The target, a DUF1033 domain-containing protein from Staphylococcaceae, was represented by this sequence: MYKIVTIRTDYEGWWLFDGWKDNIIKEIECHDYDEMVKQYQNLLEKYQTKFTNEVIGKHNIHAFYNNCDLSYCEDCEEDLQIFYSILILNDNSIYTPLPN

The starting binder was this nanobody: QVQLVESGGALVQPGGSLRLSCAASGFTISRSDTRWYRQAPGKEREWVAGILSRGGATSYEDSVEGRFTISRDDARNTVYLQMNSLKPEDTAVYYCAANVLSSGREFYLYWGQGTQVTVSS

Predicted starting complex, target first:
């Protein structure tokens, strides 16, 4: 079973620090690979329209952000960039899509 | 002006080592998340390694973990990529990139111009 998840974090989503699943804001369940590929491409295209910036990192995870979307970290005493990252899970494990 | 300059790329034999440098100017590297990408001929640019400003946490692409080490020298305002046990598959142009917080409270991603690494016998 494939799931496509969107996480909202103050770091790029490929870091996967302990407890990262608490930051999931959206899940899409996909019954097979073909459905997953379609849903994933559609979601990427949607985010590419909504956000100014996109970076790709470990596991080919795409992270999206707008330059002024910041969160103040009182413990750090500095602003942190907010990222929206789209991940694919296969049976609860990180799935790495092939780049096109 | 914010600038990143990569250096250290060379031609090396398989099994060899190289250290790449990413020298930063116009901002403090230790306050930015920095990463290395590479691009082989005919391929898309791929993420290789990253180092966070907070706590210095590091992460690596699976095929380089155990062979490559990213590090930061705050006194020299420079990030390094130590590459050991090099393979022909590591042949690429290597780029560093950093997210820099501007005085206008916006982060911008800046890229270096790249340095060529060639692993061939």
């Amino acid at each position: 079973m494939y799931k496509i998840v969107t996480i909202r974090t103050d770091y790029e989503g490929w870091w996967l620090f302990d407890g990262w699943k608490d930051n999931i804001i959206k899940e899409i369940e996909c019954h097979d690979y073909d459905e997953m590929v379609k849903q994933y491409q559609n979601l990427l295209e949607k985010y590419q329209t909504k956000f100014t910036n996109e970076v790709i990192g470990k596991h080919n995870i795409h992270a999206f952000y707008n330059n002024c979307d910041l969160s103040y970290c009182e413990d750090c005493e500095e602003d942190l960039q907010i990222f929206y990252s789209i991940l694919i899970l296969n049976d609860n494990s990180i799935y790495t899509p092939l780049p096109n | 002006q914010v600038q990143l300059v990569e250096s250290g790329g060379a031609l090396v034999q398989p099994g060899g080592s190289l250290r790449l440098s990413c020298a930063a100017s116009g901002f403090t590297i230790s306050r930015s998340d920095t990463r290395w990408y590479r691009q082989a001929p005919g391929k898309e640019r791929e993420w290789v390694a990253g180092i966070l400003s907070r706590g210095g946490a590091t992460s690596y692409e699976d095929s380089v973990e155990g062979r490559f080490t990213i590090s930061r020298d705050d006194a020299r305002n420079t990030v390094y990529l130590q590459m050991n046990s090099l393979k022909p598959e590591d042949t690429a142009v290597y780029y560093c990139a950093a997210n820099v917080l501007s005085s206008g409270r916006e982060f911008y991603l800046y890229w270096g111009q790249g340095t060529q690494v060639t692993v061939s016998s």

The site combined an aromatic patch (Trp14, Trp15, Phe17), acidic residues (Asp10, Glu12, Glu78, Asp79) and a surface formed by Asn67, Leu70, Leu80 and Gln81. Numbering is sequential along each chain and follows no antibody scheme. All structures and outcomes were computed; no binder was made or assayed. Each design was built on the incumbent, the best so far, and compared with it.

The first design, R105G, removed a CDR3 arginine that formed a salt bridge with target Asp79. It was inferior by the score and could not be placed reliably, suggesting that the bridge mattered in this background.

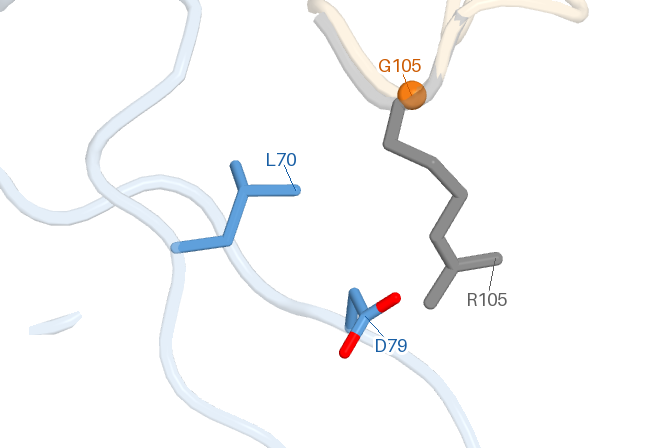
R105G near target Leu70 and Asp79, with the old side chain gray, the new orange and target residues blue. Here and below, any dashes link polar atoms that lie close in one sampled model; the discussion ignores those that don't recur across predictions.

R31Y replaced the CDR1 arginine paired with target Glu78. The score was essentially unchanged. Tyrosine found no lasting partner, so that salt bridge appeared dispensable, but the incumbent was retained.

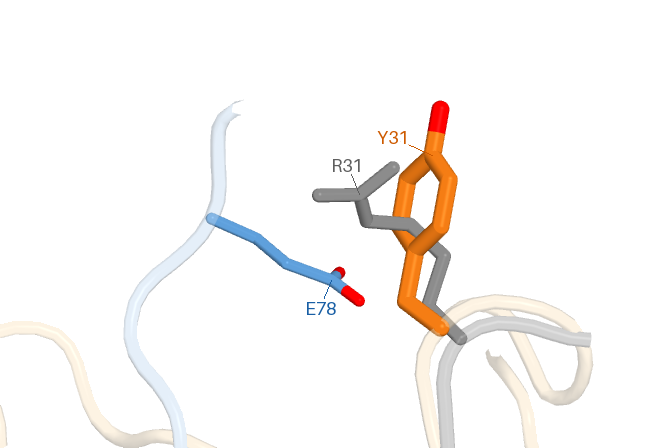
R31Y beside target Glu78.

I51T/T58G altered two CDR2 residues that grazed target Trp15. This design proved inferior, its position uncertain; such marginal contacts did not explain the loss.

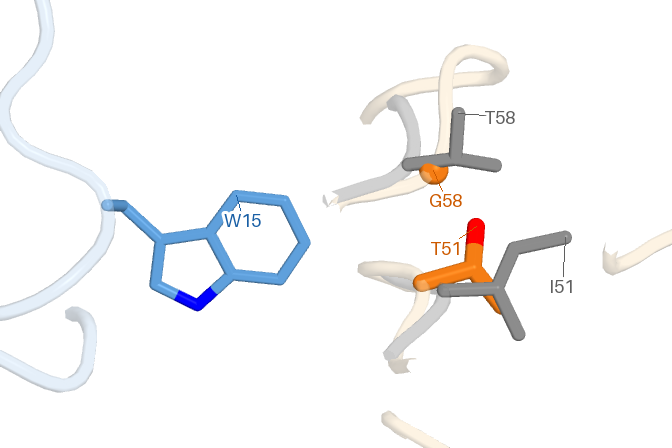
I51T/T58G beside target Trp15.

R31Y/D33R/G50Q/L101D spanned all three CDRs. Binder Arg31 had paired with target Glu78, Asp33 lay near the like-charged Glu12, and Gly50 and Leu101 brushed Trp15 and Leu70, respectively. The result was far inferior. No dependable complex emerged, and any benefit of reversing the charge at position 33 was obscured.

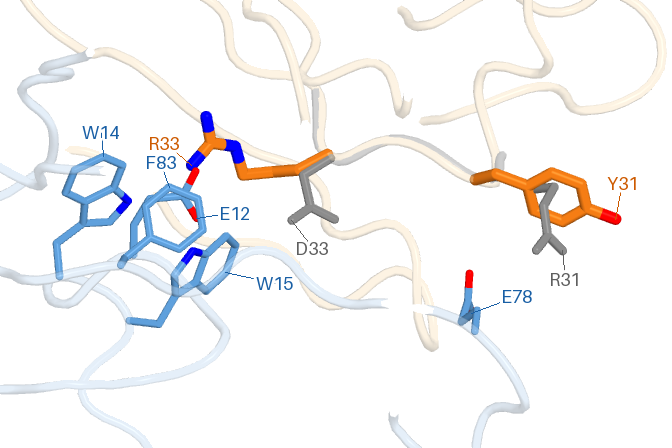
D33R and R31Y laid onto the earlier pose, with target Glu12, Trp15 and Glu78.

G50Y alone put a large ring where a CDR2 glycine had skimmed target Trp15. It was inferior by the score. The binding mode was unresolved, plausibly because there was little room beside the tryptophan.

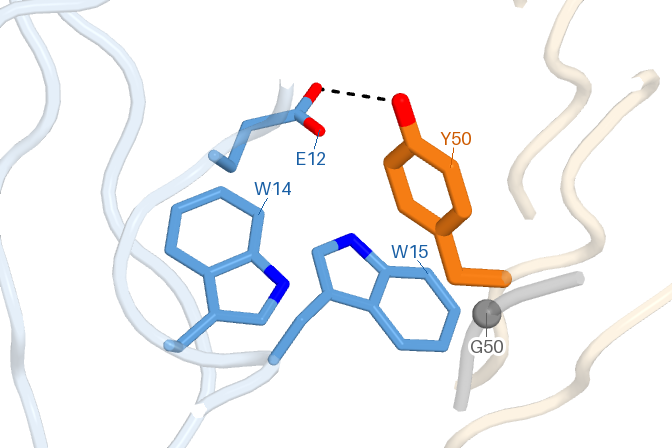
G50Y with target Glu12, Trp14 and Trp15.

G50M/F107L changed the same glycine and CDR3 Phe107, which hydrogen-bonded through its backbone to target Asn67 and rested against Leu70, Leu80 and Gln81. The pair was far inferior and gave no trustworthy placement. Crowding at position 50 was again possible, although neither edit was isolated.

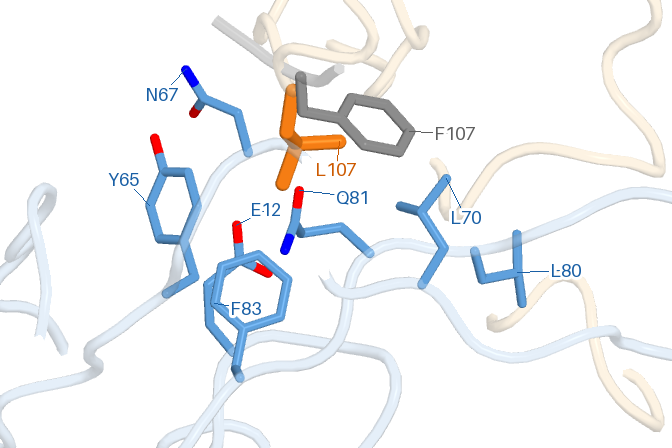
F107L among target Asn67, Leu70, Leu80 and Gln81.

R31H/S59Y replaced the partner of target Glu78 and a CDR2 serine lying against Trp15. By the score it was far inferior, with no settled orientation. Since Arg31 had been replaceable earlier, suspicion fell on the bulk of Tyr59.

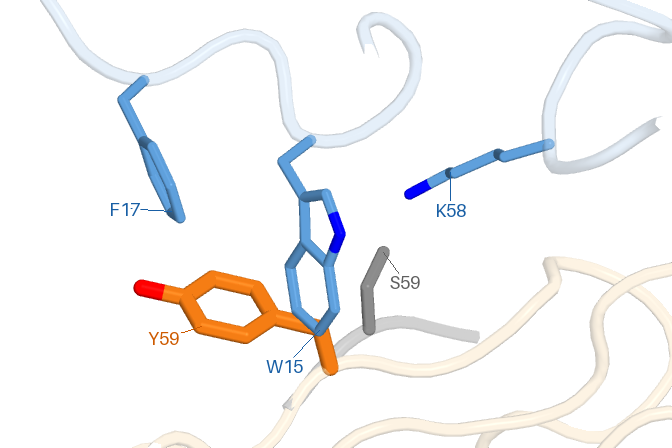
S59Y with target Trp15, Phe17 and Lys58.

R31S/R54N/N99T/Y108L removed Arg31 together with CDR2 Arg54, which engaged target Asp10 by salt bridge and hydrogen bond and leaned on Cys76 and Leu80. In CDR3, Asn99 had lightly touched target Glu12, Tyr65 and Phe83, while Tyr108 met Asn67. The design was inferior and its geometry uncertain. Losing two positive charges at an acidic site may have contributed.

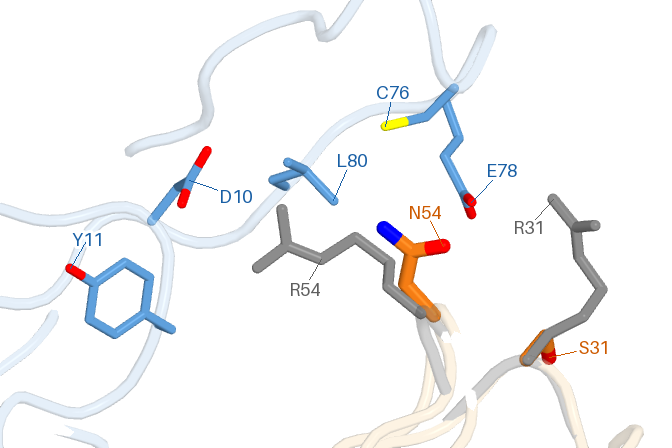
R54N and R31S laid onto the earlier pose, with target Asp10, Cys76 and Glu78.

R35N exchanged the CDR1 arginine bridging to target Glu12 for a short amide. It was superior by the score and became the incumbent. Asn35 only grazed target Glu12 and Trp14, and binder Phe107 lost a hydrogen bond to Asn67, so the contacts left the gain unexplained.

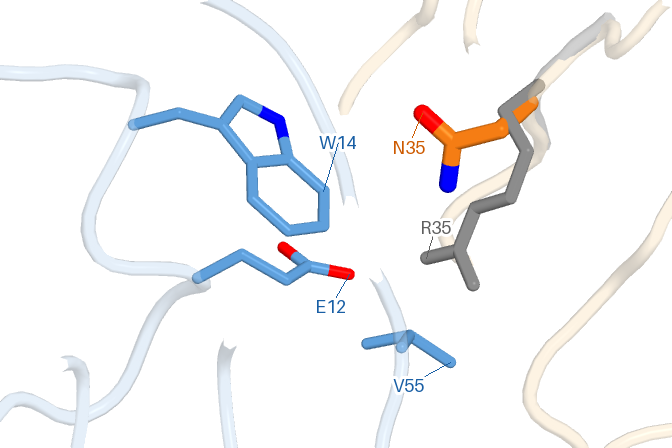
R35N with target Glu12, Trp14 and Val55.

N35M/G50I placed hydrophobic side chains at that asparagine and at the glycine beside target Trp15. Far inferior to the new incumbent, it could not be positioned with confidence. Every design enlarging Gly50 had lost ground, consistent with a shortage of space.

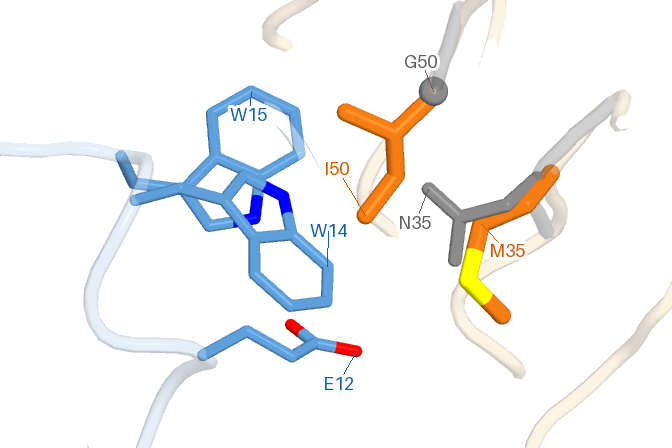
G50I and N35M laid onto the earlier pose, with target Glu12, Trp14 and Trp15.

R54F/L109W replaced the arginine paired with target Asp10 and a CDR3 leucine that scarcely reached Val55 and Tyr65. The design was superior, and both edits were carried forward. Phe54 gave up Asp10 and lay against target Asp75 and Cys76. Trp109 contacted target Glu12, Trp14, Val55 and Tyr65, hydrogen-bonding to the last. Binder Asp33 also packed against Glu12, and Phe107 recovered its bond to Asn67. The indole probably filled space that leucine had left empty, though its contribution was not isolated.

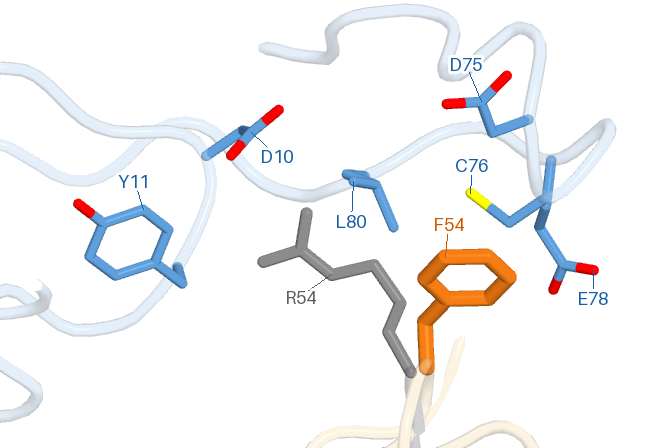
R54F with target Asp10, Asp75 and Cys76.

D33N/F107L neutralized the aspartate next to target Glu12 and shrank the residue touching Asn67, Leu70, Asp79, Leu80 and Gln81. Superior by the score, it became the incumbent. Binder Asn33 and Asn99 now hydrogen-bonded to Glu12, while Leu107 bonded through its backbone to target Tyr65 and packed against Tyr65, Gln81 and Phe83. Target Cys68 gained a backbone bond with binder Arg105 but lost its packing with Glu106. Relief of charge repulsion was a likely contributor. The tolerance of leucine here also suggested that G50M had caused the earlier G50M/F107L loss.

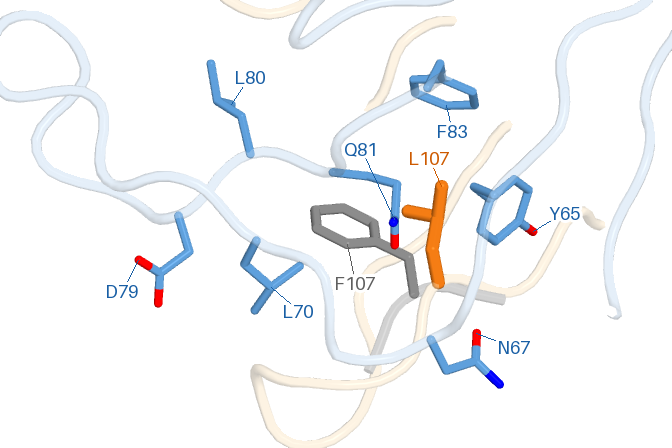
F107L among target Tyr65, Asn67, Gln81 and Phe83.

A57L/G104Q enlarged a CDR2 alanine resting on target Phe17 and a CDR3 glycine skirting Leu70. The design was about level with the incumbent and was not adopted. Leu57 still met Phe17 and Gln104 merely brushed target Cys68, so the extra bulk apparently added little.

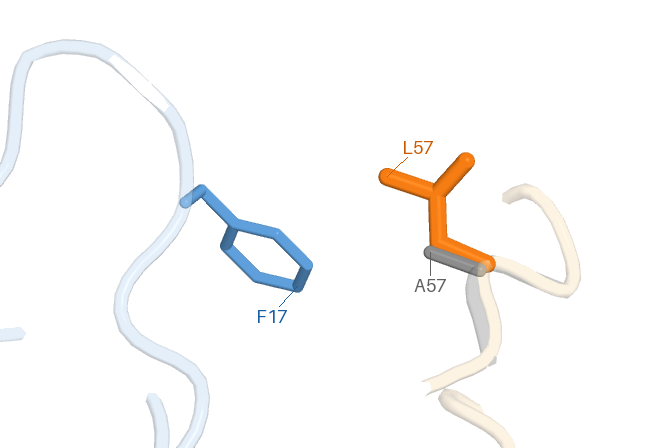
A57L beside target Phe17.

I51R/L52I/S59K/L107W edited three CDR2 neighbours of target Trp15, of which Leu52 also touched Phe17 and Ser59 hydrogen-bonded to Lys58, plus the CDR3 leucine at target Tyr65. The score marked it far inferior. Arg51 and Ile52 kept their predecessors' contacts, whereas Lys59 lay against Trp15 and Lys58 without the hydrogen bond. Trp107 moved to target Asn67, Asp79, Leu80 and Gln81. Binder Asp62 gained a salt bridge with Lys58, but Asn99 and Arg105 lost their new bonds, and Glu44 left target Pro99. Adjacent lysines and a rearranged CDR3 were both plausible costs.

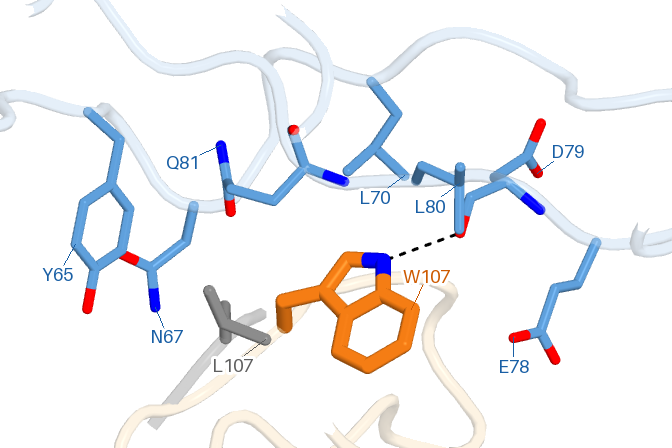
L107W among target Tyr65, Asn67, Asp79 and Gln81.

N35R/S53G/F54R/R105G restored two arginines and introduced two glycines. Binder Asn35 had grazed target Trp14 and Trp15, Ser53 lacked a stable partner, Phe54 touched Asp75 and Cys76, and Arg105 held Cys68. The combination was superior and became the incumbent. In a shifted pose, Arg35 bridged to target Glu12 and touched Trp15, while Arg54 bridged to Asp10 and lay along Cys73 and Cys76. Both glycines made only faint contact. Binder Arg31 paired with target Glu77, Trp47 reached Trp15, and Asn33 switched from Glu12 to the Asp10 backbone; framework Tyr37 and Glu44 lost a bond to target Ile56 and packing with Pro99, respectively. Better charge pairing may have helped. Given the earlier results for R35N and R105G alone, these positions seemed to depend on their surroundings.

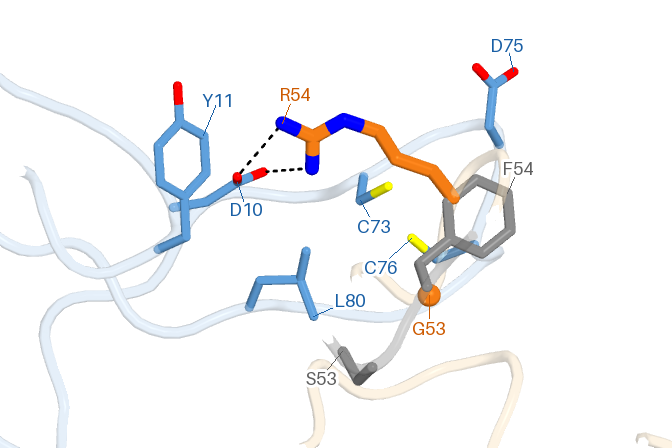
F54R and S53G with target Asp10, Cys73 and Cys76.

S59N lengthened the serine that now hydrogen-bonded to the backbone of target Trp15 and nestled against Trp15 and Phe17. This modest edit was far inferior by the score. No reliable pose remained, suggesting, with the tyrosine and lysine designs, that the position needed a small side chain.

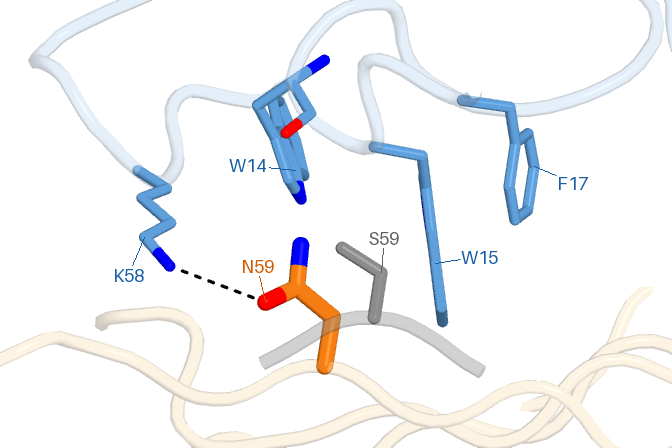
S59N with target Trp15, Phe17 and Lys58.

R54D reversed the charge of the arginine bridging to target Asp10. The outcome was far inferior. Asp54 still touched target Cys73 and Cys76, but lost the bridge and sat against the like-charged Asp75. Because neutral phenylalanine had been tolerated earlier, repulsion probably added to the cost of the missing bridge.

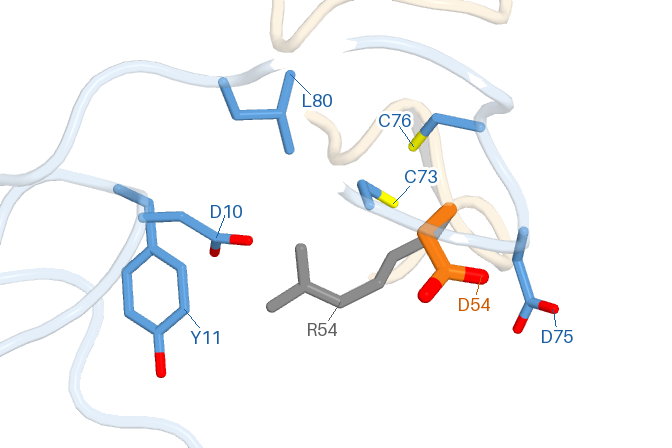
R54D with target Asp10, Cys73, Asp75 and Cys76.

The best design overall was therefore the one produced by N35R/S53G/F54R/R105G. It differed from the start by D33N/S53G/R105G/F107L/L109W, was far superior to it by the score, and had a confidently predicted interface.

Its sequence was: QVQLVESGGALVQPGGSLRLSCAASGFTISRSNTRWYRQAPGKEREWVAGILGRGGATSYEDSVEGRFTISRDDARNTVYLQMNSLKPEDTAVYYCAANVLSSGGELYWYWGQGTQVTVSS

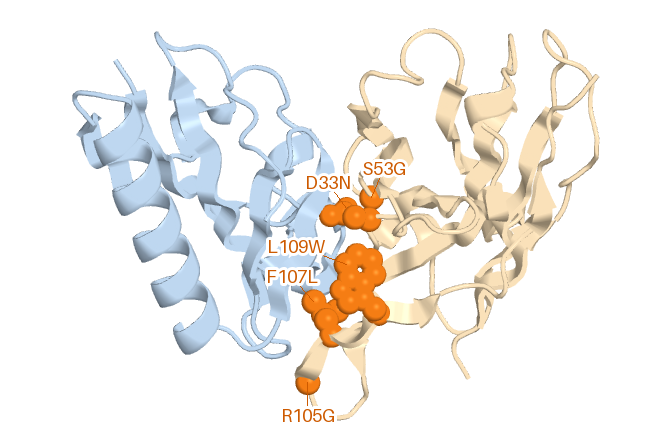
The final complex, with the target pale blue, the binder pale orange and side chains differing from the start as orange spheres.

Against this target, the predictions favored a binder that met the acidic residues with arginines at 31, 35 and 54 and a neutral amide at 33, although none of those arginines was indispensable in every background. The aromatic patch was covered by binder Trp47 and Leu52, with glycine at 50 and serine at 59 apparently allowing a close approach, while framework Tyr60, Glu61 and Asp62 held target Lys58. In CDR3, the favored combination placed leucine at 107 against target Leu70, Leu80 and Gln81, its backbone bonded to Asn67, and tryptophan at 109 against Tyr65. The predictions argued against larger side chains at 50 or 59 and an acid at 54, and supported glycine at 105 only alongside other edits.